The target was the bacterial CRISPR-associated endoribonuclease Cas2.

Target sequence: MKKEGTRFMRILVFFDLPTETAENRHNAAKFRNNLIKDGYYMLQYSVYCRICRGMDSSEKHIRRLMMRTPMEGNIRVLEITEKQYERMKIILGKKQLAEQIDSRQLVFF

Starting nanobody, numbered sequentially along the chain: QVQLQESGGGLVQPGGSLRLSCTASESTSSIYLSGWYRQISGKERELVARILPNYGDTDYSDSVKGRFTITRDNTKNTVYLQMNSLKRGDTAVYYCNAAEALSTDGKAIWGQGTQVTVSS

Predicted starting complex, target first:
């Protein structure tokens, strides 16, 4: 149905990955790069966000994220509605362009 | 604490098949990612295959795609690696691993390894 396909979700990813060894740093960089390739933007250090069209899209991306986790560290994922995301208060700083769903009249991912 | 036990390794001729098993010591409902890695002598340990046991999603390294299949049996707390069309380059120690939600130290659990030798 058309109504459900237009509702936006946000996936928030919070992580703390070890960086003490060269292997640790490589795995952490690979995880970050995979997030970027999958359409996440960096909201702030160690916090990434993806805009998803509907619940089915967000579930697919969460499963993909789970498949690519490194073997040590801490990763948390929170799925929220666009309405919930809009209630986020920016106490310090500015919104990024990547946070905006309709910043232009172009096709979205 | 969950412990993993691998089995099914051995000596096999090129072109042959083996099935590895990785059995968890306790219920696995909290394990969200399981996988197989291998260490070829003189090289770093490398990913072979992974599965999300609760969803069935799988992923494979390019070197084994089409030849190896990872599956699970949640009633037996076991993950399997079916290895077909084995080559001499598949000779390695194979390790299973698992990641738990809210693990005690934020680290995956590793088995002790099982030797696979492909030799004519």
């Amino acid at each position: 149905m058309k109504k459900e396909g237009t509702r936006f979700m946000r996936i928030l990813v919070f992580f703390d990955l070890p960086t003490e060894t060269a292997e640790n740093r490589h795995n952490a960089a690979k995880f970050r790069n995979n997030l970027i390739k999958d359409g996440y933007y960096m909201l702030q250090y160690s916090v990434y966000c993806r805009i998803c069209r509907g619940m089915d899209s967000s579930e697919k991306h969460i499963r993909r994220l789970m498949m690519r986790t490194p073997m040590e560290g801490n990763i948390r994922v929170l799925e929220i509605t666009e309405k919930q995301y809009e209630r986020m208060k920016i106490i310090l700083g500015k919104k990024q362009l990547a946070e905006q769903i309709d910043s232009r009249q172009l096709v979205f991912f | 604490q969950v412990q993993l036990q691998e089995s099914g390794g051995g000596l096999v001729q090129p072109g042959g098949s083996l099935r590895l098993s990785c059995t968890a010591s306790e219920s696995t409902s909290s394990i969200y990612l399981s996988g197989w890695y291998r260490q070829i002598s003189g090289k770093e340990r490398e990913l072979v295959a992974r599965i999300l046991p609760n969803y069935g999603d799988t992923d494979y390294s390019d070197s084994v795609k089409g030849r190896f299949t990872i599956t699970r049996d949640n009633t037996k707390n076991t993950v399997y690696l079916q290895m077909n069309s084995l080559k001499r380059g598949d000779t390695a120690v194979y390790y299973c691993n698992a990641a738990e939600a809210l693990s005690t130290d934020g680290k995956a659990i590793w088995g002790q390894g099982t030797q696979v030798t492909v030799s004519s």

All structures and binding outcomes described here were predicted by computation, and none was measured.

Step 1 mutated Ile51 to Asn in CDR2 of the starting nanobody, which served as the first reference. Predicted affinity fell sharply, and the variant could not be placed reliably. Ile51 had only grazed target Met67, so its role may have been to support the loop, something a polar amide would do poorly.

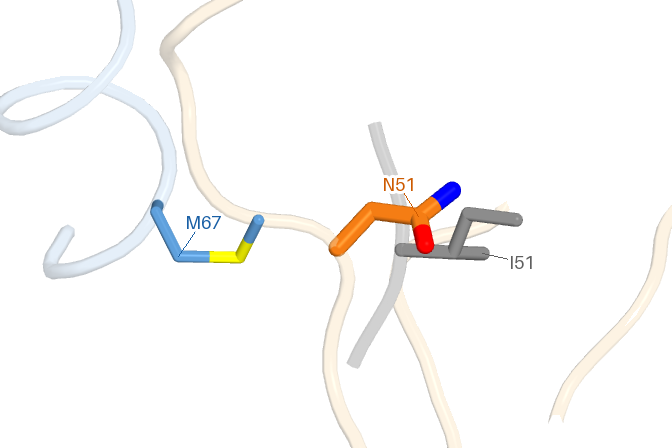
Ile51 to Asn near target Met67, overlaid on the reference pose, with the old side chain gray, the new one orange and target residues blue. Throughout, dashed lines are the polar contacts of just the one model drawn; the discussion ignores those that don't recur across predictions.

Step 2 combined Tyr32 to Met in CDR1 with Leu52 to Gly in CDR2. The pair was predicted to destabilize the complex severely and left no dependable pose. Tyr32 had rested against target Met66, while Leu52 had spanned target Arg63, Met66 and Met67. Glycine offered no side chain to cover this helical surface, although either mutation could have been responsible.

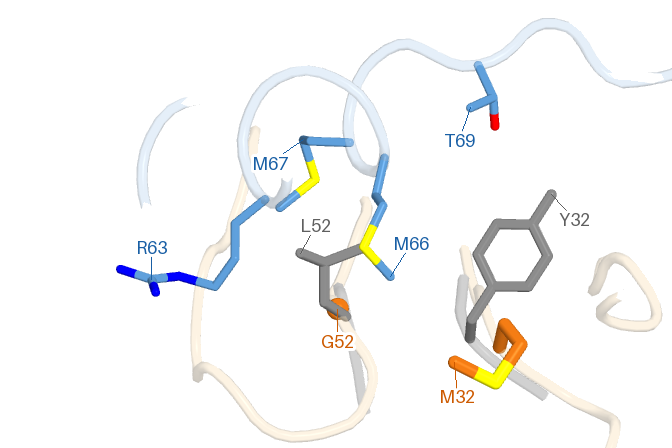
Tyr32 to Met and Leu52 to Gly, overlaid on the reference pose, with target Arg63, Met66, Met67 and Thr69.

In step 3, Leu52 to Val was paired with Asp59 to Ser, both in CDR2. The variant ranked far lower, and its placement was uncertain. Both original residues had touched target Met67, and shorter side chains may have fallen short of the helix.

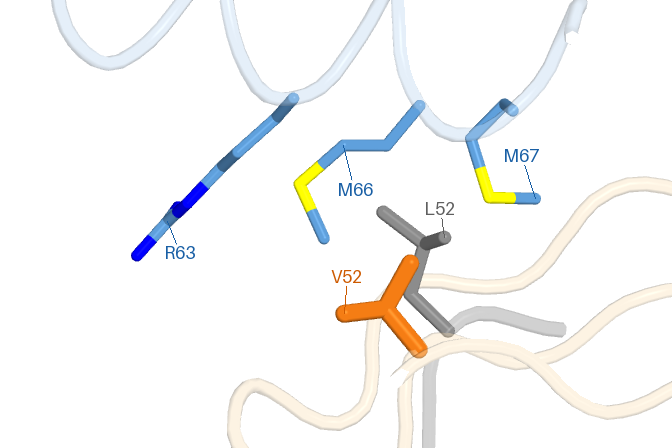
Leu52 to Val beside target Arg63, Met66 and Met67.

Step 4 mutated Tyr32 to Glu. Predicted affinity decreased greatly, again without a reliable pose. A charged carboxylate was probably a poor substitute for an aromatic ring against the nonpolar side chain of target Met66.

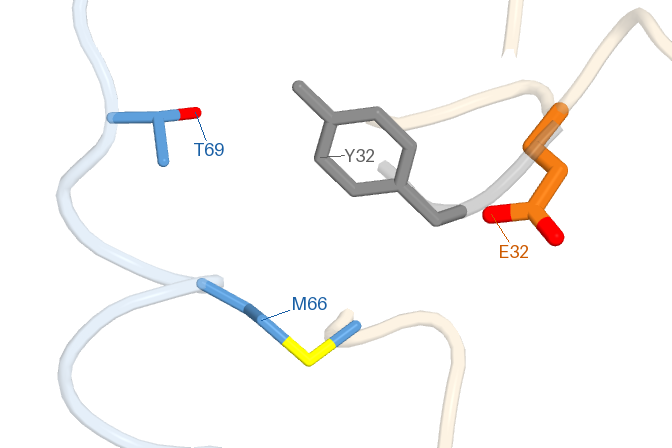
Tyr32 to Glu, overlaid on the reference pose, with target Met66 and Thr69.

Step 5 introduced Tyr55 to Ile in CDR2 and Lys107 to Val in CDR3. Predicted affinity was much lower, and no binding position emerged clearly. Tyr55 had lain against target Arg63 and Met66, and Lys107 against target Glu72. The branched replacements lacked the broad ring and the positive charge that plausibly suited those partners. The starting design thus remained the reference.

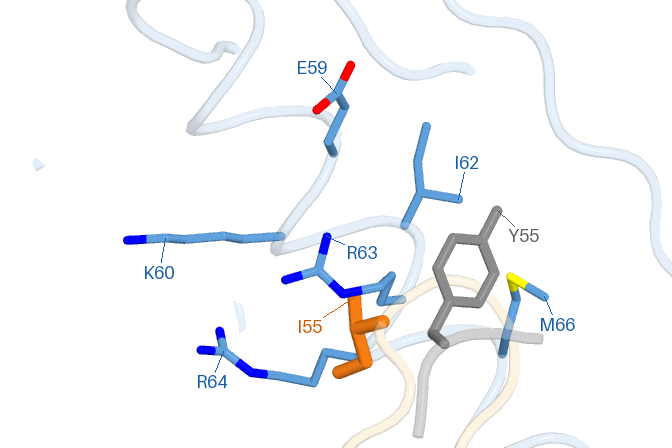
Tyr55 to Ile, overlaid on the reference pose, with target residues including Arg63 and Met66.

Step 6 mutated Asp105 to Thr and Ala108 to Asn in CDR3. Predicted affinity rose, and the variant became the reference. Position 105 had no persistent target contact before or after. Like alanine, Asn108 touched target Met71 and formed a main-chain hydrogen bond with it, while framework Tyr37 newly reached the same methionine. Fuller enclosure of Met71 may have explained the gain, which could not be assigned to either mutation.

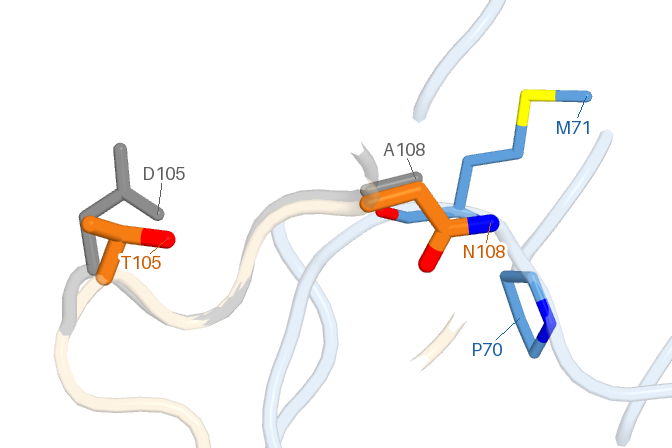
Asp105 to Thr and Ala108 to Asn, with target Pro70 and Met71.

Step 7 mutated Leu33 to Arg in CDR1. This was predicted to stabilize the complex and was carried forward. Leucine had simply touched target Met67. Arginine kept that contact and added hydrogen bonds to the backbone of target Met66, Met67 and Thr69, and to the Thr69 side chain. Its guanidinium group probably suited the carbonyl oxygens left exposed where the helix ended.

Elsewhere, binder Asn97 gained contact with target Met71, and Asn108 bonded to the Met71 backbone through its side chain in place of its main chain. Binder Gly106 lost a backbone hydrogen bond to target Gly73.

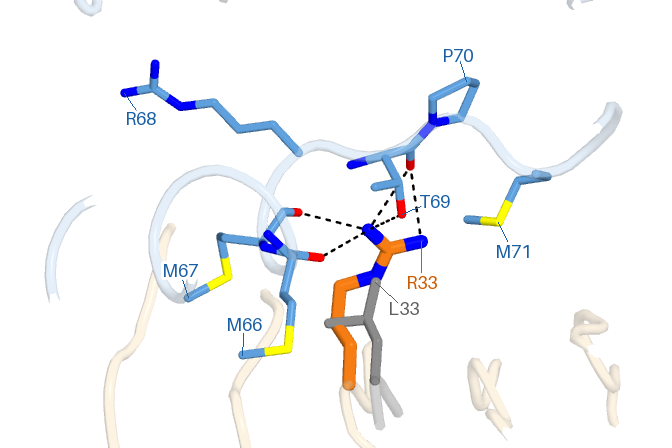
Leu33 to Arg beside target residues Met66 through Met71.

Step 8 paired Asp57 to His with Thr58 to Asn in CDR2. Predicted affinity fell steeply, and the pose became unreliable. Asp57 had formed a salt bridge with target Arg63, whereas Thr58 had only brushed target Met67. Loss of the negative charge was the likelier cause, though it was not tested separately.

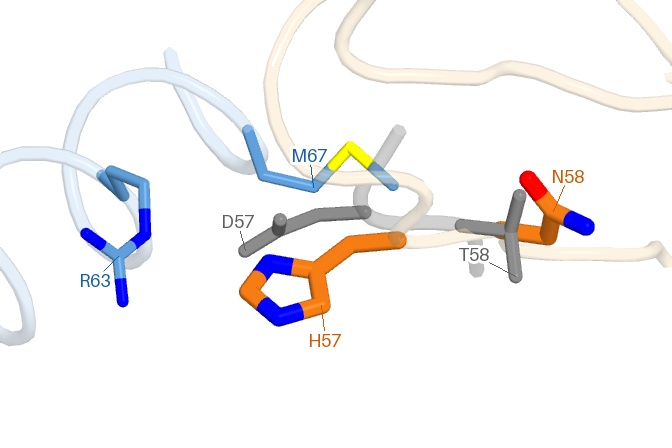
Asp57 to His and Thr58 to Asn, with target Arg63 and Met67.

Step 9 combined Arg33 to Lys with Leu52 to Asn. The variant ranked far below the reference and had no trustworthy placement. Lysine kept the charge but lacked arginine's broad array of hydrogen-bond donors, and asparagine brought a polar group to where leucine had met target Met66 and Met67. Either could have disrupted the interface.

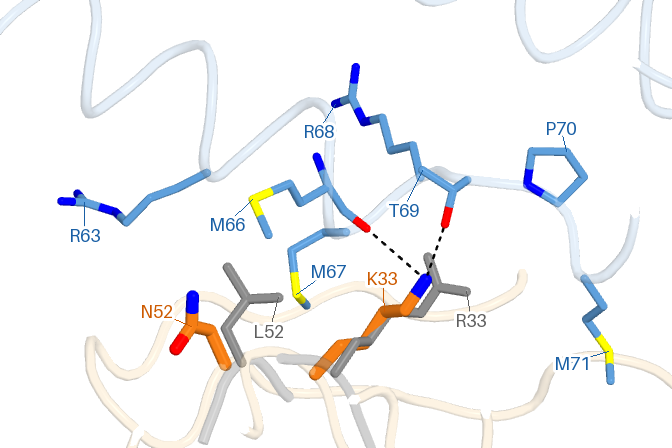
Arg33 to Lys and Leu52 to Asn, with target Arg63 and Met66 through Met71.

In step 10, the mutations were Thr28 to Asn and Ser34 to Val, in CDR1. Predicted affinity increased, making this variant the reference. Neither position contacted the target consistently before or after, so the effect was presumably indirect, perhaps through loop shape. Binder Gly106 regained its bond to target Gly73, and Lys107 settled against target Glu72. However, Asn108 lost its side-chain bond to the Met71 backbone, and binder Arg50 moved near the like-charged target Arg68.

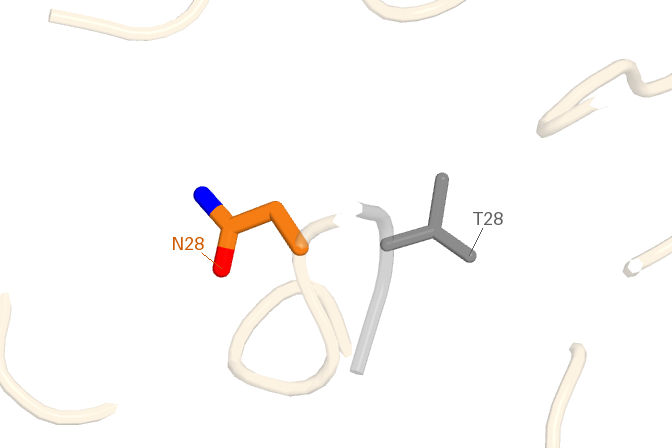
Thr28 to Asn, with the earlier binder overlaid on the new pose and no target residue close enough to be drawn.

Step 11 mutated Arg50 to Lys and Asp59 to Gly in CDR2. Predicted affinity was essentially unchanged, and the reference was retained. Lys50 preserved the contact with target Met67 and the hydrogen bond to its backbone, without the close approach to target Arg68. Gly59 gave up most contact with Met67, while binder Asp57 lay more closely against target Arg63. Small gains and losses may have cancelled. Tolerance of glycine also suggested that Leu52 to Val had been the more damaging mutation in step 3.

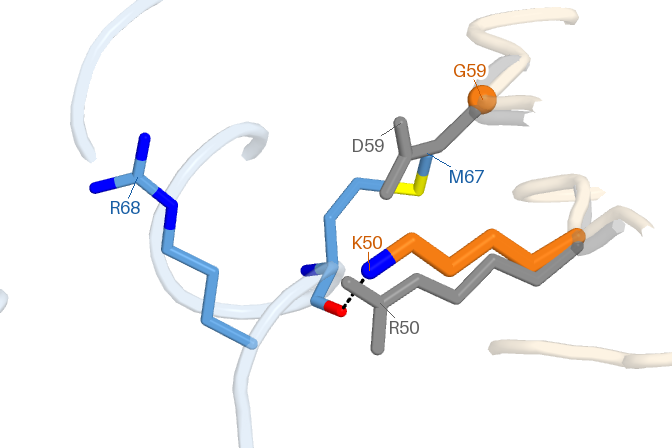
Arg50 to Lys and Asp59 to Gly, with target Met67 and Arg68.

Step 12 mutated Arg33 back to Leu. The variant ranked lower. Leucine still touched target Met67 but made none of arginine's hydrogen bonds, and binder Tyr55 lost contact with target Met66. Relief of the charge conflict between binder Arg50 and target Arg68 did not compensate, supporting the reading of step 7.

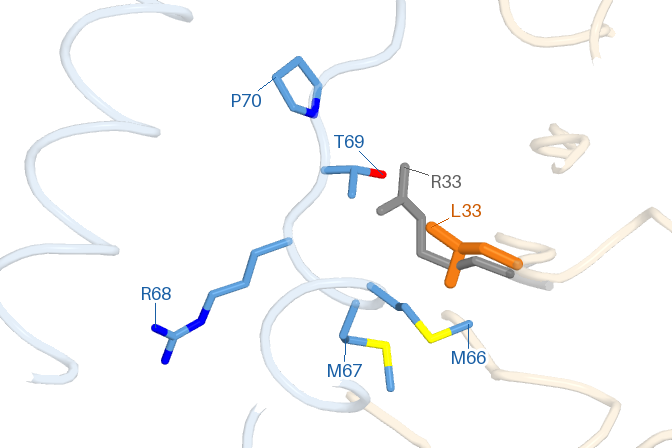
Arg33 to Leu beside target residues Met66 through Pro70.

Step 13 introduced Asp59 to Glu and Gly106 to Ser. The variant ranked about level with the reference and was not adopted. The longer Glu59 kept contact with target Met67 and reached target Arg68 to form a salt bridge. Ser106 retained the backbone bond to target Gly73 and also nestled against it. These additions did not explain the lack of gain, though exposed salt bridges often contribute little.

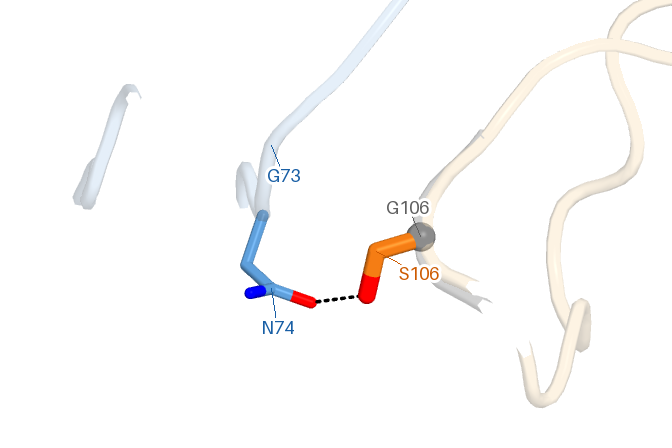
Gly106 to Ser beside target Gly73 and Asn74.

Step 14 combined Arg33 to Leu with Lys107 to Arg. Predicted affinity was far lower. Position 33 again lost its hydrogen bonds, and Arg107 did not maintain lysine's contact with target Glu72. The bond between binder Gly106 and target Gly73 disappeared, and binder Glu44 approached the like-charged target Glu23. Because the drop exceeded that of step 12, Arg107 appeared to add a penalty despite conserving the charge.

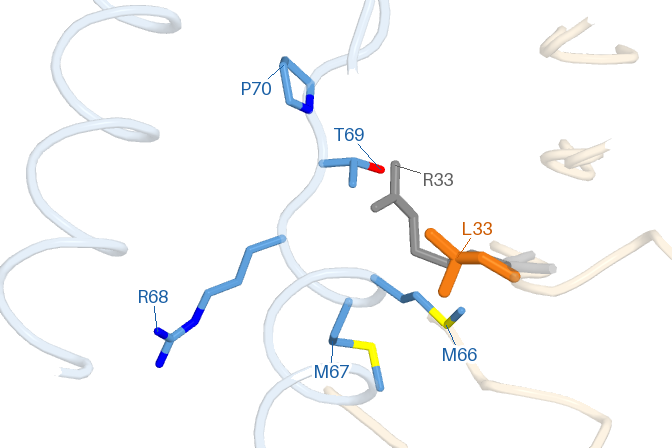
Arg33 to Leu, with target Met66 through Pro70.

Step 15 mutated Gly106 to Asp. Predicted affinity decreased, although the backbone bond to target Gly73 persisted and a hydrogen bond to target Asn74 appeared. The contacts did not account for this. A negative charge near target Glu72 may have carried a cost that neutral serine avoided.

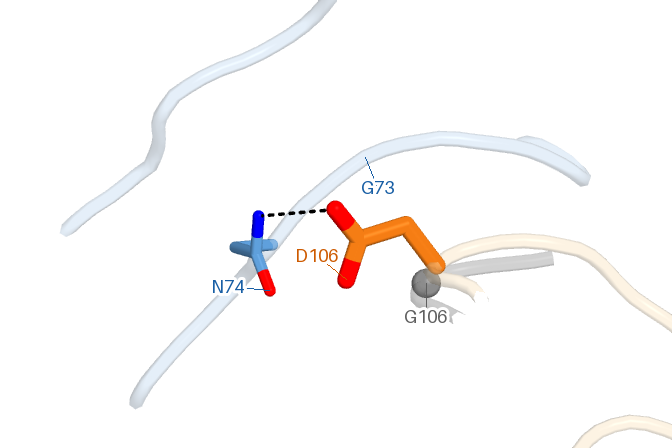
Gly106 to Asp beside target Gly73 and Asn74.

Step 16 paired Tyr32 to Asn with Tyr55 to Leu. Together they were predicted to destabilize the complex. Asn32 still touched target Met66 but lacked the hydrogen bond that Tyr32 made to target Thr69 in this reference. Leu55 kept contact with target Arg63 and Met66. The lost bond or the smaller surfaces of the replacements could have been responsible.

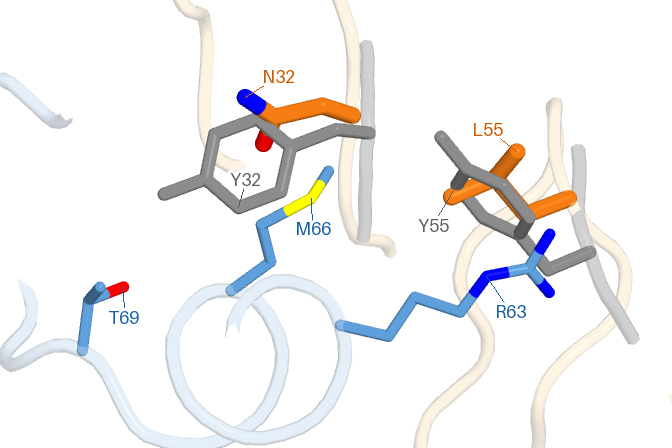
Tyr32 to Asn and Tyr55 to Leu, with target Arg63, Met66 and Thr69.

Step 17 mutated Tyr55 to Lys. Predicted affinity fell. Lysine stayed beside target Arg63 but no longer reached target Met66, which binder Leu52 also lost, and the bond between binder Gly106 and target Gly73 was absent. A flexible cation probably fitted beside arginine less well than an aromatic ring.

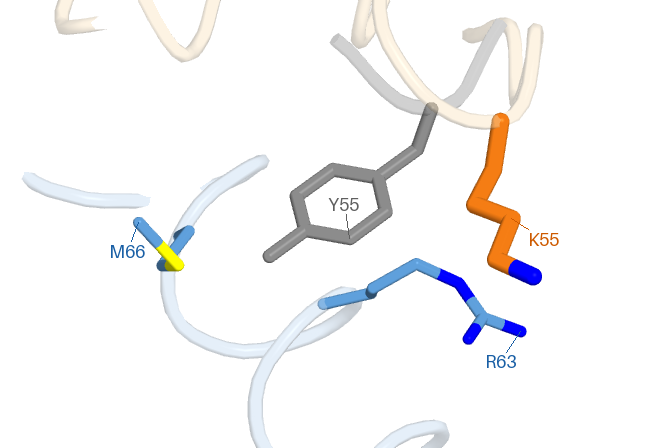
Tyr55 to Lys beside target Arg63 and Met66.

The best design was that of step 10, carrying Thr28 to Asn, Leu33 to Arg, Ser34 to Val, Asp105 to Thr and Ala108 to Asn. It ranked far higher than the starting nanobody, although confidence in its predicted interface was only moderate.

Final sequence: QVQLQESGGGLVQPGGSLRLSCTASESNSSIYRVGWYRQISGKERELVARILPNYGDTDYSDSVKGRFTITRDNTKNTVYLQMNSLKRGDTAVYYCNAAEALSTTGKNIWGQGTQVTVSS

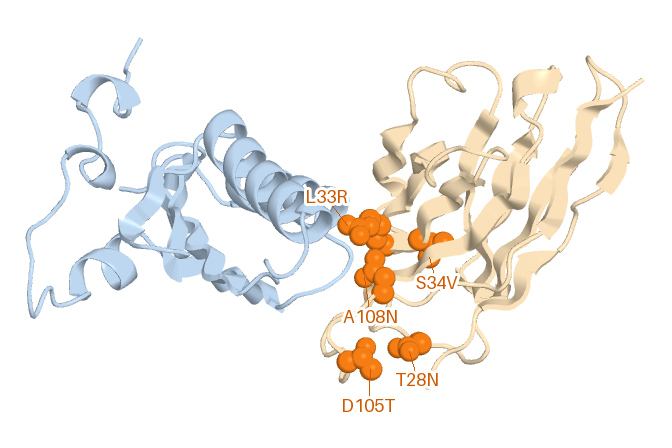
The final complex, with the target pale blue, the binder pale orange and side chains that differ from the start as orange spheres.

Overall, the predictions favored a binder that covered the end of the Cas2 helix and followed the adjoining loop. Along the helix, they favored aromatic Tyr32 and Tyr55 and hydrophobic Leu52 around target Arg63, Met66 and Met67, with acidic Asp57 opposite Arg63. The evidence for Leu52 and Asp57 came only from paired mutations. The clearest gain was Arg33, which donated hydrogen bonds to the exposed target backbone. Along the loop, binder Tyr37, Asn97, Asn108 and Trp110 surrounded target Met71, Lys107 met target Glu72, and a small neutral residue at 106 bonded to target Gly73.

Binder positions 50 and 59 tolerated some variation. The predictions disfavored losing either tyrosine ring, shrinking Leu52 or making it polar, and placing asparagine at 51, aspartate at 106 or arginine at 107. Added side-chain hydrogen bonds or salt bridges did not by themselves ensure higher predicted affinity.